User: How can a nanobody grip a site where greasy side chains alternate with charges, along an exposed strand and a neighbouring helix? The target is a plant glucosamine 6-phosphate N-acetyltransferase.

Target sequence: MSKRKDTYKVVVIEDLDKGSIIATATLVVELKFIRGCSKCGHIEDVVVDSTYRGLRLGLRIIEALMKAAEEAGCYKVILDCSEENVPFYEKCGLIKKEVQCVRYL

Starting nanobody: EVQLVESGGGLVQPGGSLRLSCAASGRSVSTLAGGWYRQAPGKGRELVAGISSDGGSTGYADSVKGRFTISRDNAKNTLYLQMNSLRPEDTAVYYCAFGFSFREYPGIVIFLYWGQGTLVTVSS

Reply: It has to satisfy backbone hydrogen bonds and cover nonpolar surface without stranding charges. All structures and binding outcomes here come from computation, not measurement. Numbering runs sequentially along each chain, without an antibody scheme.

The binder's CDR3 loop pairs backbones with target Val12, Glu14 and Leu16, and reaches the helix at target Arg60, Lys67 and Glu71. Each step changes the reference, the best binder so far, beginning with this one.

User: Is the p.Tyr105Ser/p.Gly107Leu variant predicted to bind more strongly?

Reply: Yes, it appears to, and it becomes the reference. In CDR3, Ser105 only grazes target Leu55, where tyrosine packed, while Leu107 keeps glycine's backbone hydrogen bond to target Leu16. Binder Leu47 now meets target Leu16, and binder Phe102 meets target Leu55. The loop may settle better, but neither change can be credited alone.

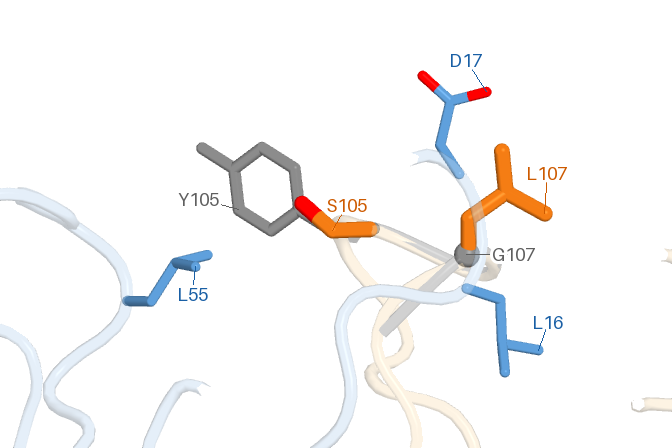
The p.Tyr105Ser/p.Gly107Leu changes by target Leu16, Asp17 and Leu55, with old side chains gray, new ones orange and target residues blue. In every panel, a dashed line is a polar contact in that particular model; the discussion ignores those that don't recur across predictions.

User: Does p.Phe111Glu reduce affinity?

Reply: Yes, predicted affinity falls sharply. Binder Phe111 bonds to the backbone of target Val12 and lies against target Glu14. With glutamate, no reliable complex emerges, plausibly because a packing ring gives way to an acid beside another acid.

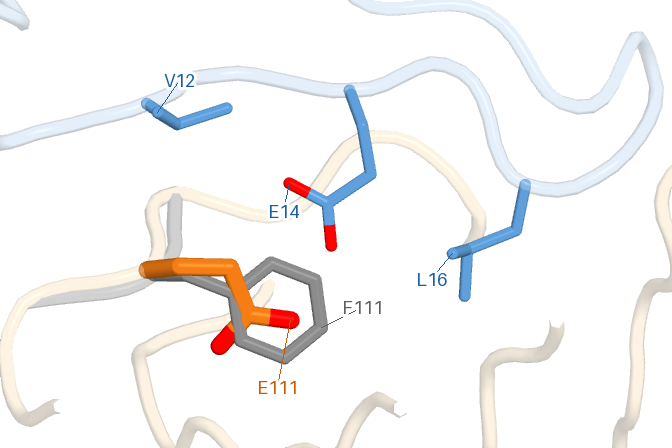
The p.Phe111Glu change with target Val12, Glu14 and Leu16.

User: Which way does affinity move with p.Leu107Ile/p.Tyr113Trp?

Reply: Steeply downward in the prediction. Binder Ile107 keeps the backbone bond and adds contact with target Asp17. Binder Tyr113 packs and hydrogen-bonds with target Glu71, which tryptophan hardly reaches. Binder Leu112 gains target Val11, but binder Leu47 and Phe100 lose their packing on target Leu16 and Lys67. The missing hydroxyl may explain part of the drop.

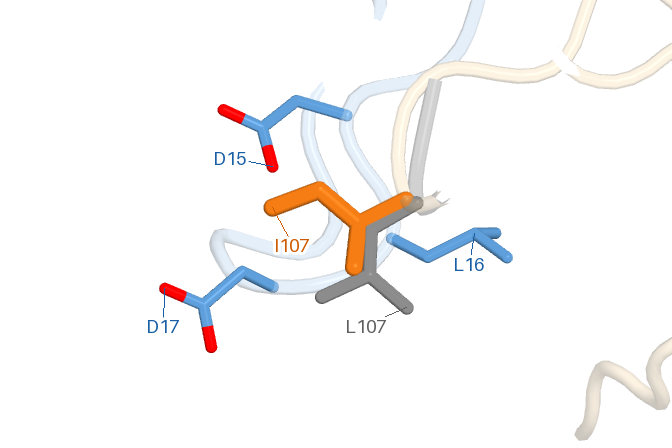
The p.Leu107Ile change with target Asp15, Leu16 and Asp17.

User: Would p.Phe100Tyr/p.Val109Phe bind less well than the reference?

Reply: Yes, far less well, as modelled. Binder Tyr100 still packs on target Lys67 and adds a hydrogen bond to it. Binder Phe109 keeps valine's backbone bond to target Glu14 and its contact with target Leu16. These contacts don't explain the loss.

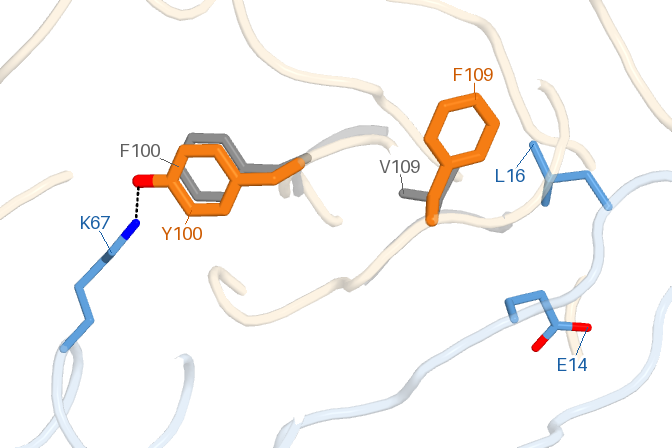
The p.Phe100Tyr/p.Val109Phe changes with target Glu14, Leu16 and Lys67.

User: Is p.Val109Ala/p.Phe111Val an upgrade?

Reply: No, a large predicted downgrade, with no trustworthy binding arrangement. Both binder positions pair with the target strand, and their original side chains cover target Leu16 and Glu14. Shrinking both probably removes support for that pairing.

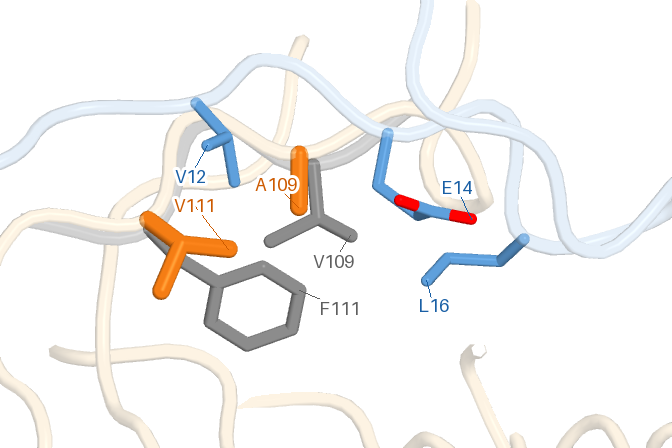
The p.Val109Ala/p.Phe111Val changes with target Val12, Glu14 and Leu16.

User: How would you tag p.Leu107Ile alone: better, worse or tie?

Reply: Worse, by prediction. Isoleucine retains the backbone bond to target Leu16 and adds packing on it and on target Asp17, so the contacts offer no explanation. Branching next to the backbone may suit this loop less well.

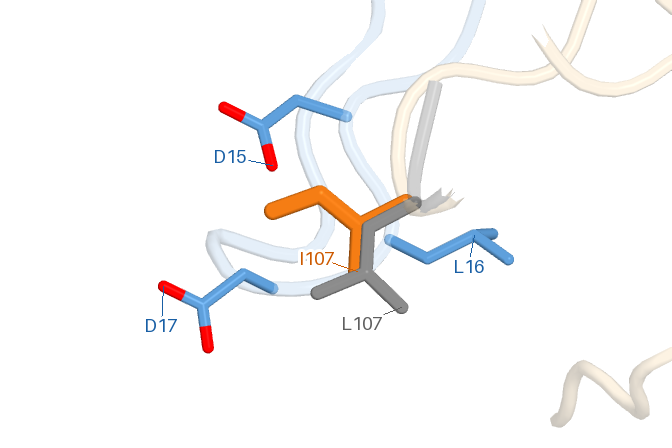
The p.Leu107Ile change beside target Asp15, Leu16 and Asp17.

User: Is p.Leu112Phe predicted to strengthen binding?

Reply: No, it appears to weaken it. Binder Leu112 rests on target Lys67. Phenylalanine also reaches target Lys9, Val11, Ala64 and Ala68, with a backbone hydrogen bond to that Lys9. However, binder Tyr113 loses both its bond and its packing with target Glu71, suggesting that the ring displaces a useful neighbour.

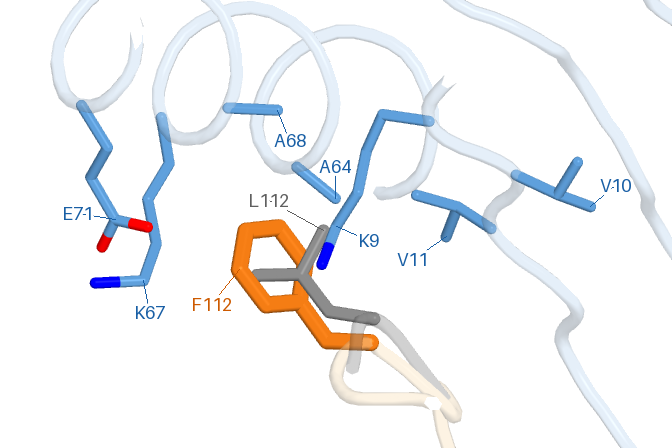
The p.Leu112Phe change among target Lys9, Val11, Ala64, Lys67, Ala68 and Glu71.

User: Does p.Glu104Leu cost affinity?

Reply: No, computed affinity seems steady, and the reference stays. Binder Glu104 forms a salt bridge with target Arg60, whereas leucine finds no lasting partner. The bridge apparently adds little, perhaps because water competes for both charges.

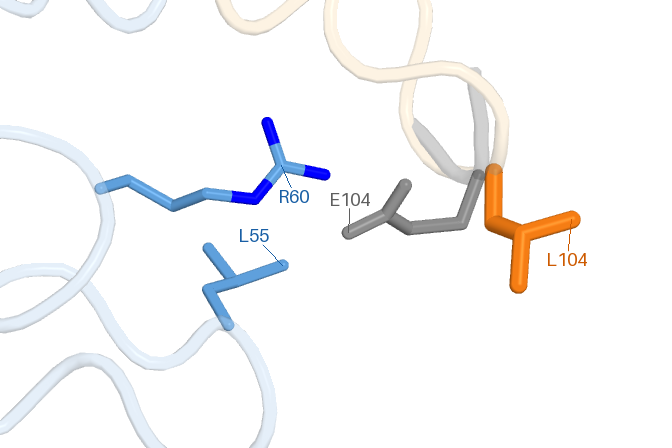
The p.Glu104Leu change with target Leu55 and Arg60.

User: Where does p.Phe102Trp take affinity?

Reply: Downward, in the model. Either ring at this CDR3 position packs on target Ile13, Leu55, Leu57 and Arg60. Tryptophan brings more bulk without new partners, and may fit the patch awkwardly.

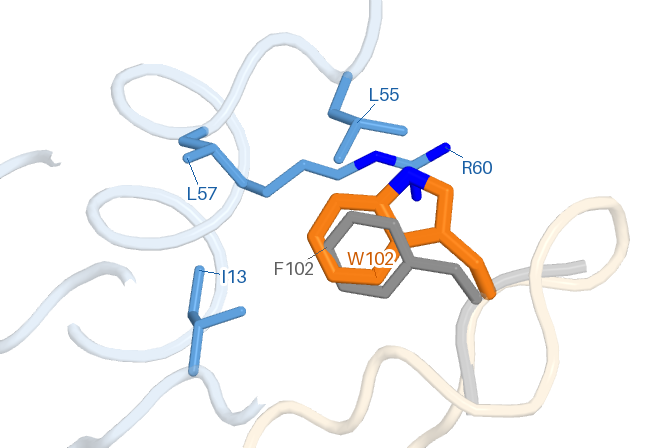
The p.Phe102Trp change with target Ile13, Leu55, Leu57 and Arg60.

User: Would p.Leu107Val bind less well than the reference?

Reply: Yes, it is expected to. Valine keeps the backbone bond and packs on target Leu16, and binder Pro106 gains target Asp15 and Asp17. Meanwhile binder Phe102 leaves target Leu57, and the bridge to target Arg60 breaks. Valine branches like isoleucine, so both may shift this version of the loop unfavorably.

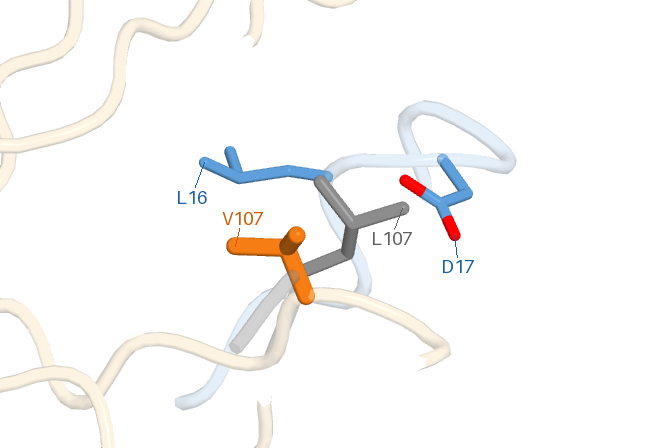
The p.Leu107Val change with target Leu16 and Asp17.

User: Does p.Phe100Leu/p.Tyr113His count as an upgrade?

Reply: No, the prediction is a major downgrade. Binder Phe100 and Tyr113 hold target Lys67 and Glu71, and neither replacement keeps a stable contact. The shorter side chains probably fall short of the helix, though their separate costs are unknown.

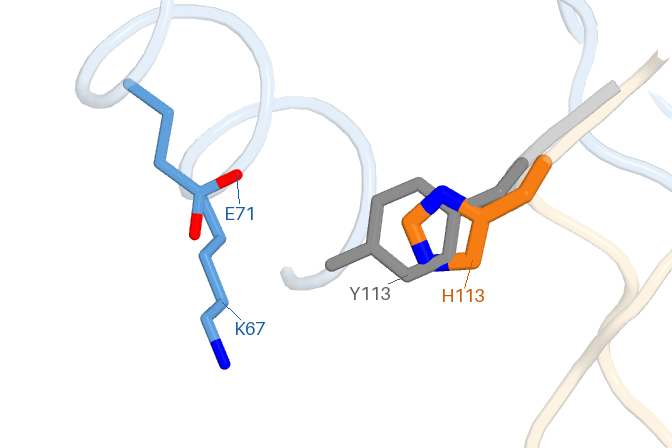
The p.Tyr113His change with target Lys67 and Glu71.

User: Better, worse or tie for p.Phe102Trp/p.Val109Tyr?

Reply: Much worse, as computed, with no dependable placement on the target. Binder Trp102 alone is already unfavorable but still docks. That suggests tyrosine adds trouble, perhaps by crowding the spot where binder Val109 meets target Leu16.

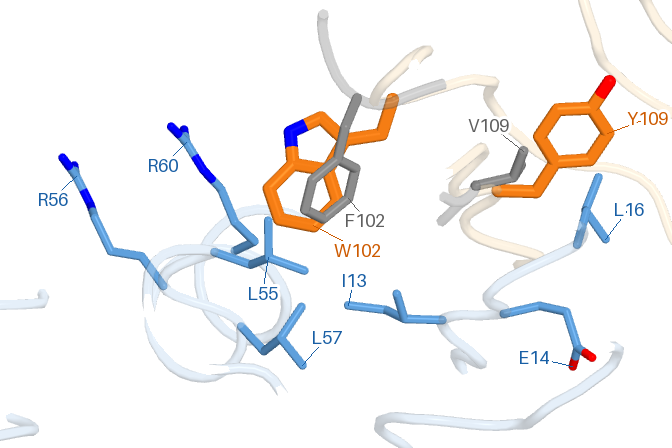
The p.Phe102Trp/p.Val109Tyr changes with target residues including Ile13, Glu14, Leu16, Leu55 and Arg60.

User: Is the p.Phe102Leu variant predicted to bind more tightly?

Reply: Yes, it appears tighter, and it is the new reference. Leucine keeps the packing on target Arg60 but gives up target Ile13, Leu55 and Leu57. Lost contacts cannot themselves explain a gain. Since tryptophan does worse than phenylalanine, less bulk may let the loop sit more comfortably.

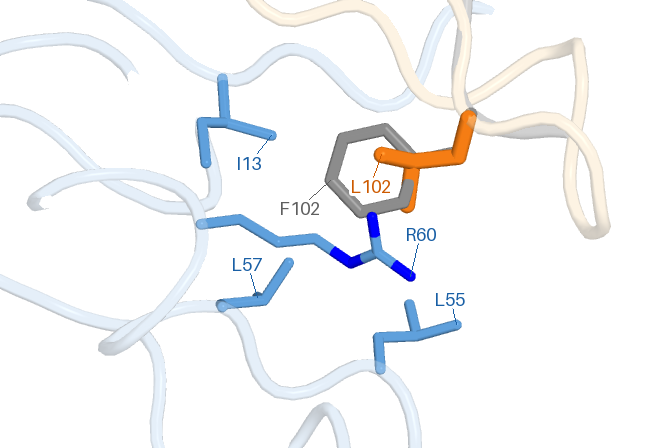
The p.Phe102Leu change with target Ile13, Leu55, Leu57 and Arg60.

User: Does p.Ile108Val/p.Leu112Pro lower affinity?

Reply: Yes, predicted affinity drops heavily, and no convincing complex forms. Binder Ile108 packs on target Asp15 and Ile22, and binder Leu112 lies against the helix. Valine trims the first side chain, while proline removes a backbone NH and could distort the pairing strand. Either may contribute.

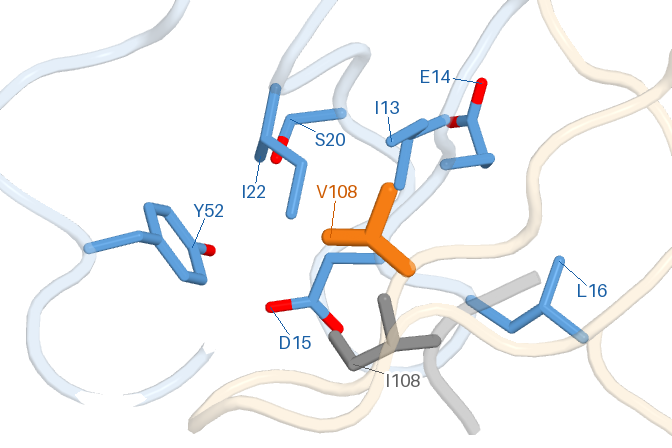
The p.Ile108Val change, laid onto the earlier design's pose, with target residues including Asp15, Ile22 and Tyr52.

User: In which direction does p.Gly50His/p.Leu107Ile move affinity?

Reply: Upward, by prediction, so both changes enter the reference. In CDR2, binder His50 packs on target Leu16, where glycine made no lasting contact. Binder Ile107 keeps the backbone bond to that leucine and the contact with target Asp17, but drops the packing on target Leu16 that Leu107 has in this background. Isoleucine alone hurts an earlier reference, so histidine is the likelier source of the gain, though it is never tested alone.

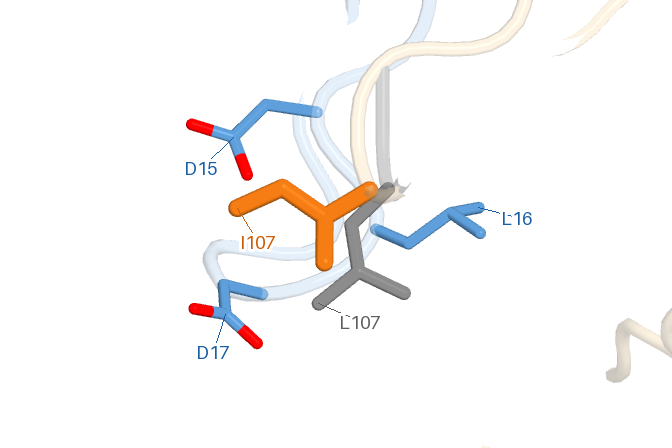
The p.Leu107Ile change near target Asp15, Leu16 and Asp17.

User: Would p.Leu112Phe bind less well than this reference?

Reply: No, it is modelled to bind about as well, and leucine stays. The ring adds target Val11, Ala64 and Glu71 to leucine's partners, target Lys67 and Ala68. Binder Glu1 loses its salt bridge with target Lys9, and binder Tyr113 stops packing on target Glu71 but keeps its hydrogen bond. That surviving bond may be why the change costs less than before.

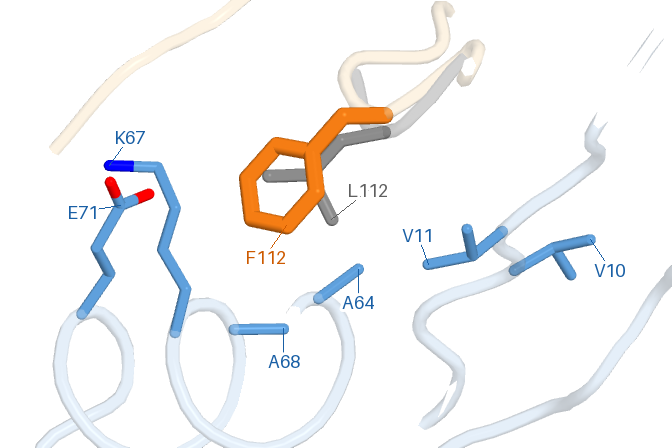
The p.Leu112Phe change with target Val10, Val11, Ala64, Lys67, Ala68 and Glu71.

User: Is p.Ser105Lys/p.Tyr113Lys an upgrade?

Reply: No, a severe downgrade in the prediction. Binder Lys105 loses serine's faint contact with target Leu55. Binder Lys113 only brushes target Glu71 despite its opposite charge, so charge seems a poor substitute for tyrosine's fit. The loop gains packing on target Ile13, Asp15 and Leu55, but binder Phe100 leaves target Lys67, and the bridges to target Lys9 and Arg60 disappear.

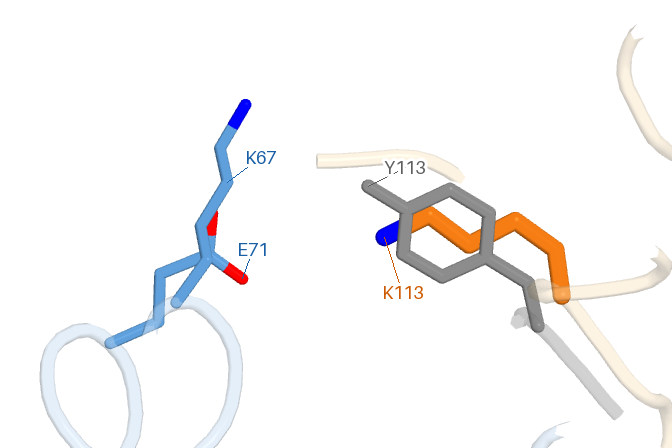
The p.Tyr113Lys change with target Lys67 and Glu71.

User: Which design is best overall?

Reply: The one carrying p.Gly50His/p.Phe102Leu/p.Tyr105Ser/p.Gly107Ile. It is predicted to bind far better than the start, with a confidently modelled interface.

Final nanobody: EVQLVESGGGLVQPGGSLRLSCAASGRSVSTLAGGWYRQAPGKGRELVAHISSDGGSTGYADSVKGRFTISRDNAKNTLYLQMNSLRPEDTAVYYCAFGFSLRESPIIVIFLYWGQGTLVTVSS

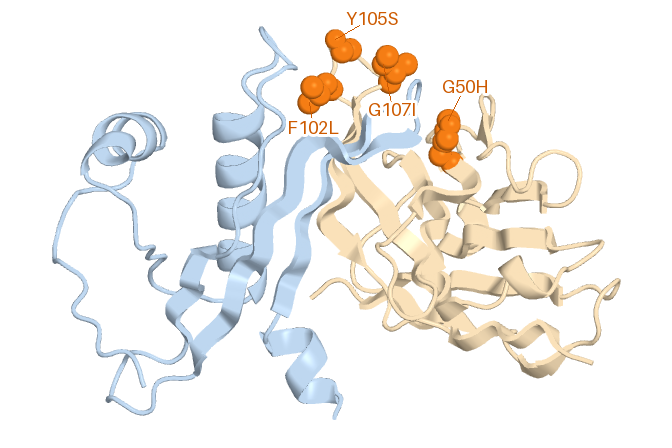
The whole final complex, with the target pale blue, the binder pale orange and side chains that differ from the start as orange spheres.

User: What does this target want from a binder?

Reply: The predictions favor backbone pairing from binder positions 107, 109 and 111 to target Leu16, Glu14 and Val12, supported by a compact binder Val109 and an aromatic Phe111. Along the target helix they favor binder Phe100 on Lys67, Tyr113 on Glu71, and leucines at 102 and 112. Binder His50 with Ile107 suits the surface around target Leu16; without the histidine, leucine does better at 107. The salt bridge from binder Glu104 looks optional.

They disfavor an acid at binder position 111 and large rings at 102. Aromatics at 109, proline at 112 and replacements for Tyr113 also fare badly, though only ever tested alongside another change. Extra contacts alone are a poor guide to predicted binding here.